The target was the ATP-grasp domain of phosphoribosylamine--glycine ligase from Thermotoga maritima: KRFMKKYGIRTARFEVAETPEELREKIKKFSPPYVIKADGLARGKGVLILDSKEETIEKGSKLIIGELIKGVKGPVVIDEFLAGNELSAMAVVNGRNFVILPFVRDYKRLMDGDRGPNTGGMGSWGPVEIPSDTIKKIEELFDKTLWGVEKEGYAYRGFLYLGLMLHDGDPYILEYNVRLGDPETEVIVTLNPEGFVNAVLEGYR

The starting design was a 67-residue minibinder: DEIYVYVNDKTNMVVVVFEREDGTYTFYIFYREDDKIHPKKFETTDPEDILEKLKEEGEFEHPFRFR

This is the structural model for those sequences.
Amino acid sequence: KRFMKKYGIRTARFEVAETPEELREKIKKFSPPYVIKADGLARGKGVLILDSKEETIEKGSKLIIGELIKGVKGPVVIDEFLAGNELSAMAVVNGRNFVILPFVRDYKRLMDGDRGPNTGGMGSWGPVEIPSDTIKKIEELFDKTLWGVEKEGYAYRGFLYLGLMLHDGDPYILEYNVRLGDPETEVIVTLNPEGFVNAVLEGYR
Amino acid sequence: DEIYVYVNDKTNMVVVVFEREDGTYTFYIFYREDDKIHPKKFETTDPEDILEKLKEEGEFEHPFRFR
Repeated sequence: KRFMKKYGIRTARFEVAETPEELREKIKKFSPPYVIKADGLARGKGVLILDSKEETIEKGSKLIIGELIKGVKGPVVIDEFLAGNELSAMAVVNGRNFVILPFVRDYKRLMDGDRGPNTGGMGSWGPVEIPSDTIKKIEELFDKTLWGVEKEGYAYRGFLYLGLMLHDGDPYILEYNVRLGDPETEVIVTLNPEGFVNAVLEGYR
Repeated sequence: DEIYVYVNDKTNMVVVVFEREDGTYTFYIFYREDDKIHPKKFETTDPEDILEKLKEEGEFEHPFRFR
């Protein structure tokens, strides 16, 4: 999150609280559900999502002082809860240039139930339709990210994965990865081979 | 799983390799036919099969991979 703040990249609003008193004051800037994350490596155990402000302050304070989760103490991050649809955005990157791969939605849902491909579900396995304004905002996220990478002194060539939350048509970055997503990539190459190949060739060069 | 992508700039061919956690490999070769791209899927437990296919299809550059 520090990288995104340094380079003006939009992510969920957050605050860092180093003491229980800071937590009590800063939590006032947020609404339920409250998201509290340990600042550091907690392997998912240091994340609290709570509906009660009082319970959040109580448990968040215990997390700060090391009394809630074994081996976890220190500053906590208060994150804004974003409701919306998750989206994986992947691009072929060459320095500051990028070409976004075709989008796919609900890969998990496409594999669920008795509505698999063998029931005539070809129409349900299309590319994700995303409004052009949203696509432009995703392109801005890639551009700002790559500008920041360049400013840090790196020239990157490869694949860049953005884990996004689409909230009211606005994309917010949840995570970065410097790899292709396995389920998503196989869906893309199967359902839109031309789109994948064209993006790779354009981005490679 | 790891994914590798190979490109041949002279023929505009692309190959995608999935290295599975169980030690098997799935790879797709994208053939061009009548202005359309047709992926062909191959599976193997021997990475030499991938190298053989790459040699059959021409000179491929080093893969895109994360470092």

The site centred on a helical stretch of the target, with hydrophobic side chains such as V189, P193, F196, V197, V200, L201 and Y204, joined by V92 and F159 from strands. Its charged residues included the acidic D182, E186 and E194 and the basic R157 and R205. All structures and binding changes here were predicted, not measured. Each mutant was made from, and compared with, the best design so far, called the template.

The first mutant combined V14F in the binder's second strand, Y28K in its third and I37R in a loop, and it ranked lower than the start. It enlarged one hydrophobic side chain and added two positive charges. Neither design could be placed reliably on the target, so contacts could not explain the drop.

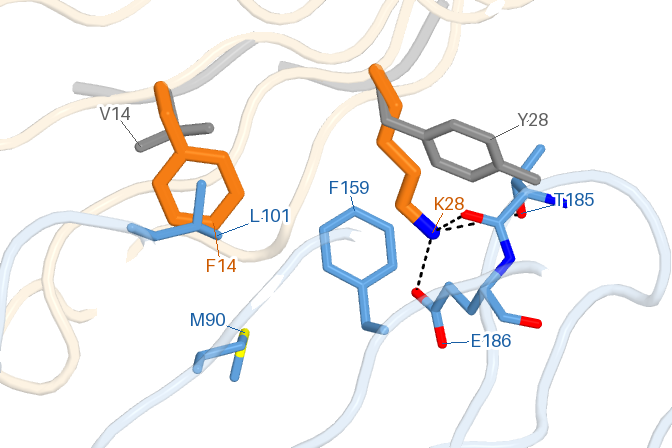
Y28K and V14F near target F159, T185 and E186, with the old binder laid onto the new pose, old side chains in gray, new ones in orange and target residues in blue. Dashes in these pictures mark polar contacts in a single prediction; a bond that most other predictions lack is treated as absent in the text.

R67N, at the tip of the binder's C-terminal tail, left computed binding about level. This mutant could be placed, but its shorter, neutral asparagine only grazed target Y156 and V178. The starting design remained the template.

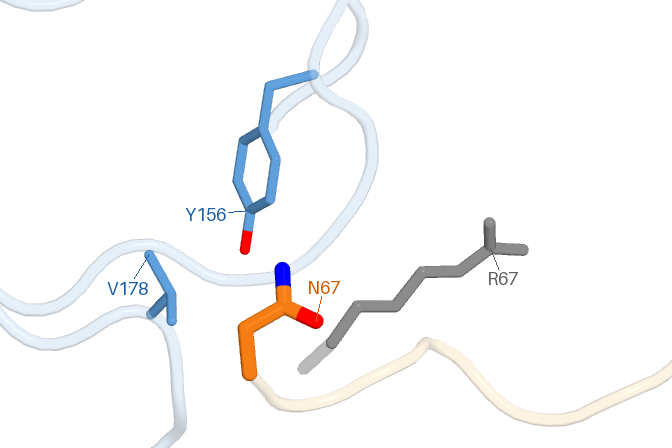
R67N beside target Y156 and V178.

With F30M in the third strand, computed binding went up slightly. Where the phenylalanine version had no dependable placement, methionine settled against target V189, P193 and V197. A flexible, unbranched chain may have fitted this hydrophobic patch more easily than a rigid ring. This mutant became the template.

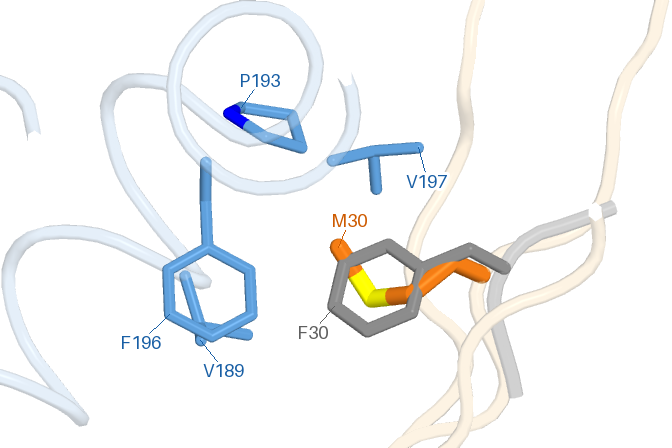
F30M with target V189, P193, F196 and V197.

Pairing the loop mutation D9W with R67F made no real difference to the ranking, and neither was kept. Binder D9 had packed against and hydrogen-bonded to target Y204, and formed a salt bridge with R205. Tryptophan instead lay against L201, Y204 and R205, while F67 reached target A155 and Y156. Binder V7, N12 and P63 also lost contacts with Y204 or R205, so gains and losses may have cancelled.

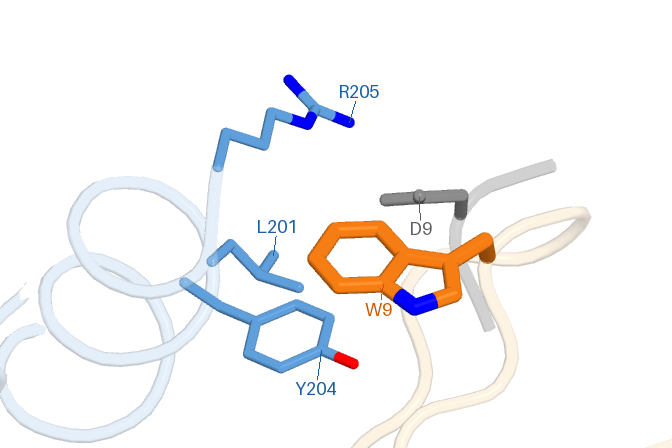
D9W with target L201, Y204 and R205.

Y28H and M30V, both in the third strand, together underperformed the template in silico. Binder Y28 had hydrogen-bonded to target E186 and rested on V189 and T190, near the patch covered by M30. Both replacements were shorter, and the mutant had no trustworthy pose. Lost reach was a plausible cause, though either mutation could have been responsible.

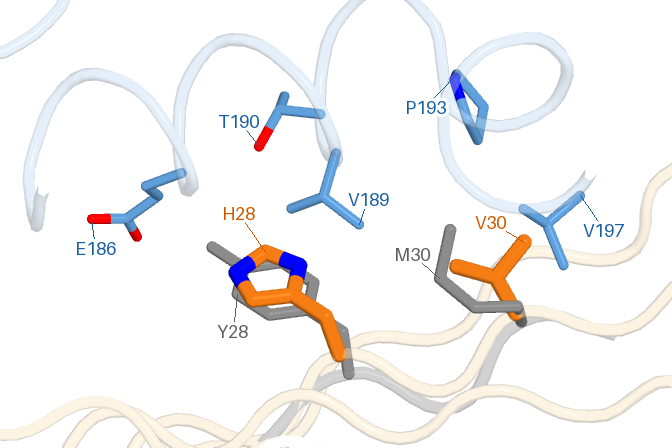
Y28H and M30V with target E186, V189, T190, P193 and V197.

Next came N12M in the second strand, P39I in a loop and K41R in the fourth strand, and computed binding went down. In the template, N12 had touched target L201 and hydrogen-bonded to R205, P39 had sat on P193, and K41 had only brushed E186. Methionine would be a poor substitute in that hydrogen bond, but with no reliable model of the complex, the cause stayed open.

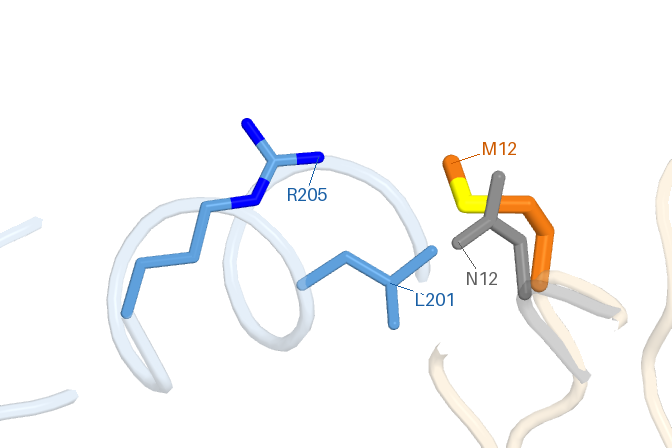
N12M beside target L201 and R205.

A mutant carrying I3V in the first strand, plus F64K and R67V in the tail, ranked lower. Binder I3 had packed against target L180, D182 and T185, and F64 had nestled among V92, G158, F159, V200 and Y204, whereas R67 made little contact. The mutant's placement was uncertain. Shortening I3 or bringing a positive charge to that largely nonpolar patch might have hurt, but neither was tested alone.

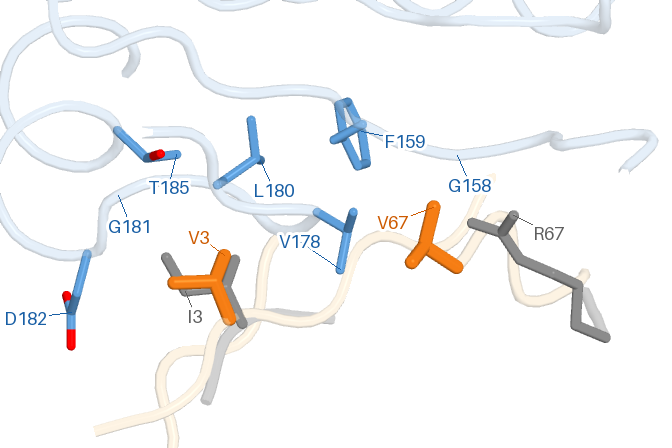
I3V and R67V with target F159, V178, L180, D182 and T185.

N12E, together with the loop mutation R32Y, outperformed the template in silico. Glutamate kept the contact with target L201 and turned the hydrogen bond with R205 into a salt bridge. Binder R32 had hardly reached V197 and L201, while tyrosine leaned on target E194 and hydrogen-bonded to N198. Binder V14 also gained target V200, and M30 exchanged P193 for F196. Either mutation could have driven the gain, and both were carried forward.

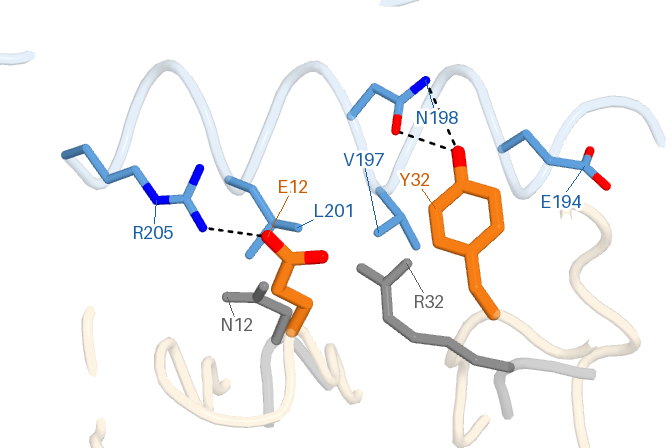
N12E and R32Y with target E194, V197, N198, L201 and R205.

The loop mutations I37L, P39K and F64E jointly ranked about even with the template and were set aside. Leucine kept isoleucine's packing against target P193, E194 and V197 but lost its backbone hydrogen bond to E194. Lysine added hydrogen bonds to the backbone of target V189 and T190. E64 largely left the phenylalanine's patch, but binder F66 moved onto target V92 and Y204, perhaps compensating. Binder D9 lost its salt bridge.

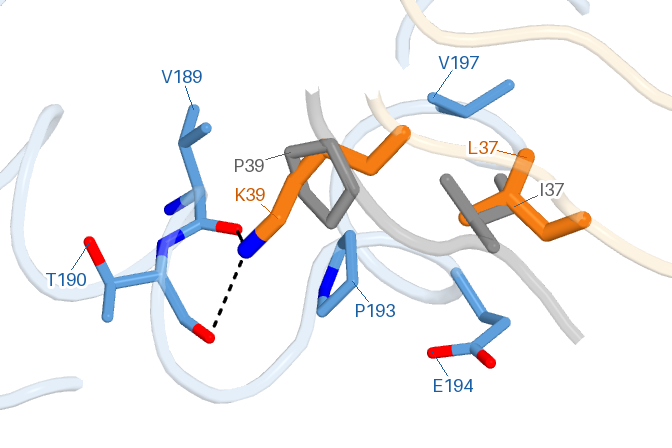
I37L and P39K with target V189, T190, P193, E194 and V197.

When P39K was paired with R67N, computed binding probably went down, so the template stayed. Lysine again bonded to the backbone of target V189 and T190, but gave up proline's contact with P193. N67 made a backbone-to-backbone hydrogen bond with target R179, while binder I37 lost its bond to E194. New hydrogen bonds need not bring a net gain, since polar groups must shed water to form them.

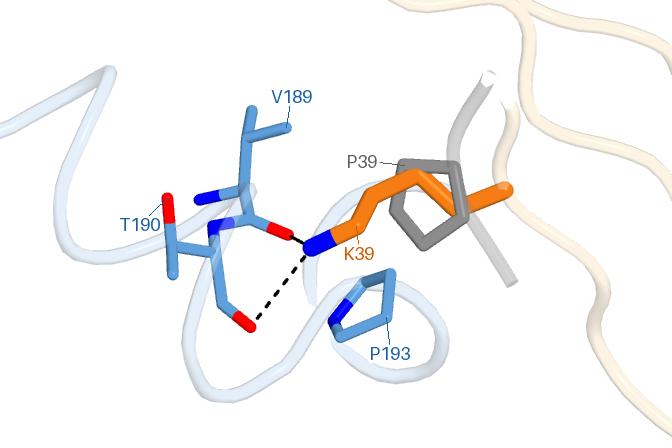
P39K beside target V189, T190 and P193.

D1G at the N-terminus, combined with F64E and R67N, ranked higher and became the template. Binder D1 had sat against target D182, two negative charges side by side, whereas glycine made no lasting contact. In the tail, E64 traded phenylalanine's packing for a hydrogen bond to target Y204, N67 reached F159, and F66 moved onto V92, R157 and Y204. Relief of repulsion was an attractive explanation, since earlier mutants with F64E or R67N had shown no gain, but D1G was never isolated.

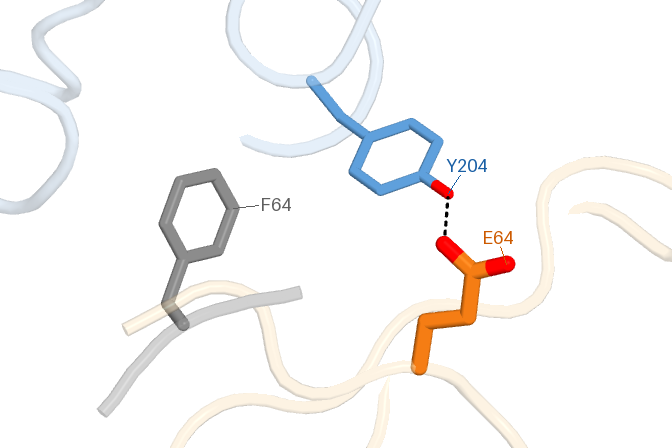
F64E beside target Y204, with the old binder laid onto the new pose.

N67Y left the ranking essentially unchanged and was not kept. Asparagine had touched only target F159. Tyrosine added G158 and L180, along with hydrogen bonds to the backbone of V178 and L180, and binder E2 gained a salt bridge with target R179. These richer contacts did not explain the flat result.

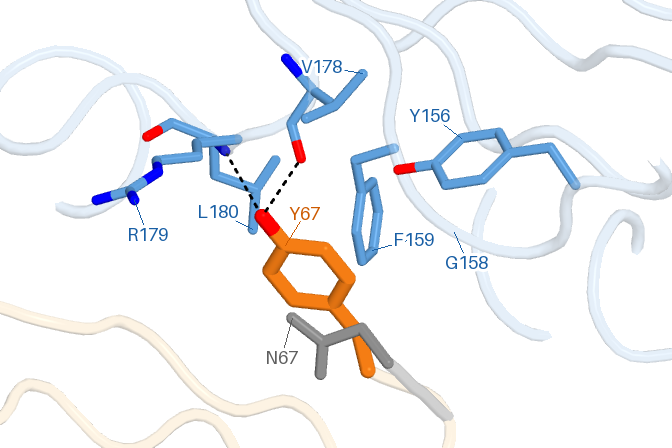
N67Y with target G158, F159, V178, R179 and L180.

One residue earlier in the tail, F66L slightly outperformed the template in silico and was adopted. Phenylalanine had contacted target V92, R157, G158, F159 and Y204, while leucine kept only F159. The smaller hydrophobic side chain may have been easier to accommodate, though the contacts themselves offered no reason for the gain.

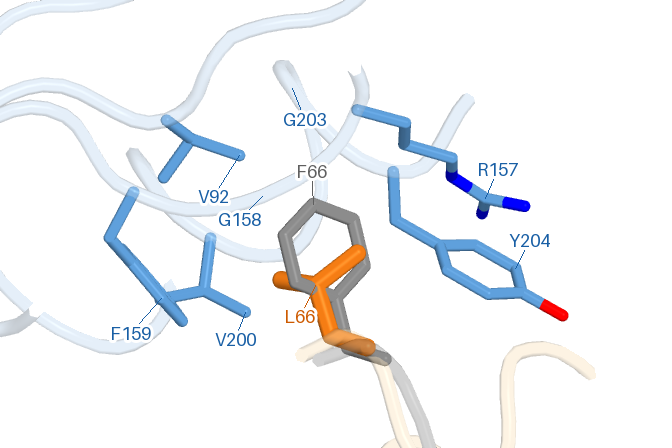
F66L with target V92, R157, G158, F159 and Y204.

Computed binding went down with D9A and the reversion L66F. Alanine still touched target Y204 but lost the packing and salt bridge with R205, while F66 recovered its former contacts. The reversion undid a slight gain, and the missing charge may have added to the cost. However, earlier mutants had lost that salt bridge without ranking lower, so it did not appear indispensable.

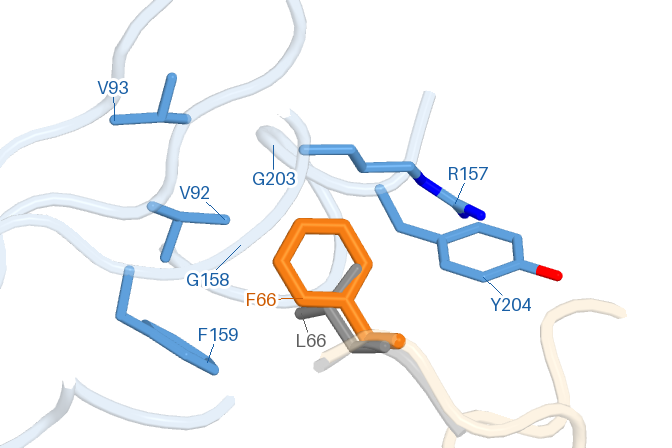
L66F with target V92, R157, G158, F159 and Y204.

The loop pair Y32R and I37L ranked lower than the template. Arginine kept the hydrogen bond to target N198 and replaced tyrosine's packing on E194 with a salt bridge. Leucine again preserved the packing at position 37 but lacked the backbone hydrogen bond to E194. Since I37L had appeared in a neutral mutant and R32Y in an improved one, losing the ring seemed the likelier cause, though this was not tested separately.

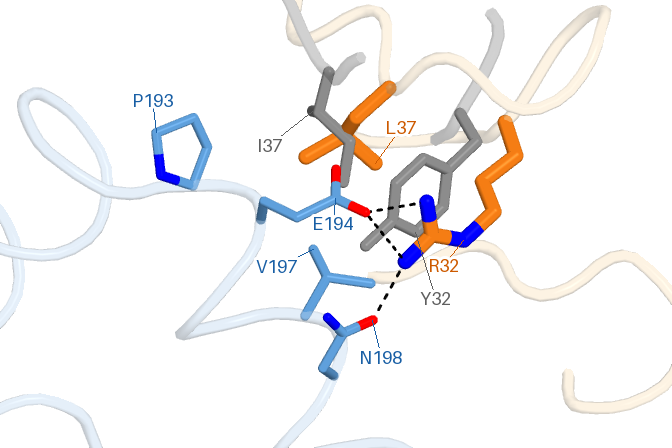
I37L and Y32R with target P193, E194, V197 and N198.

The best design carried D1G, N12E, F30M, R32Y, F64E, F66L and R67N. It ranked far higher than the start, and its interface was predicted with moderate confidence.

Its sequence was: GEIYVYVNDKTEMVVVVFEREDGTYTFYIMYYEDDKIHPKKFETTDPEDILEKLKEEGEFEHPERLN

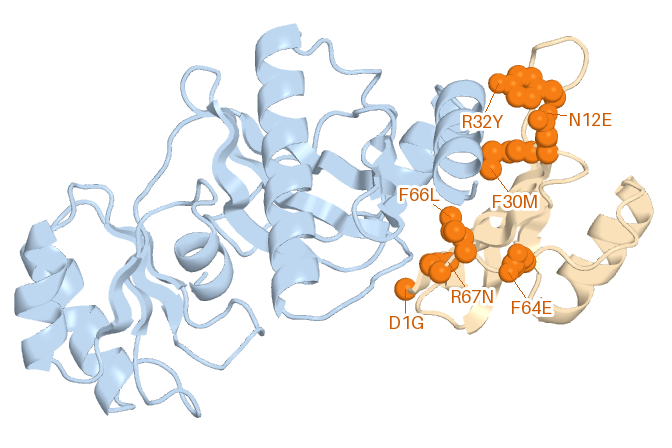
The final complex, with the target in pale blue, the binder in pale orange and side chains that differ from the start as orange spheres.

Against this target, the predictions favored hydrophobic strands laid across the helical surface. Binder I3, V5, V7, V14, V16, F18 and M30 covered a face that included target F159, L180, T185, V189, F196, V197, V200 and Y204, while I37 and P39 closed over P193. Flexible methionine was slightly preferred to phenylalanine at position 30. In the tail, leucine at 66 had a similar edge beside target F159, while position 67 tolerated quite different side chains.

Around that core, the predictions favored tyrosines at 28 and 32, which could both pack and hydrogen-bond, reaching target E186 and N198 respectively. The best design also matched charges, with D9 and E12 facing target R205, R20 facing E186, and no acid at position 1 near D182, while E64 hydrogen-bonded to target Y204. Most of these preferences rested on combined mutations or modelled contacts alone. With that caveat, the changes to avoid were shortening positions 28 and 30 together, giving up the Y32 and I37 pair, and replacing P39, which never featured in a gain. Extra contacts alone were a poor guide to better computed binding.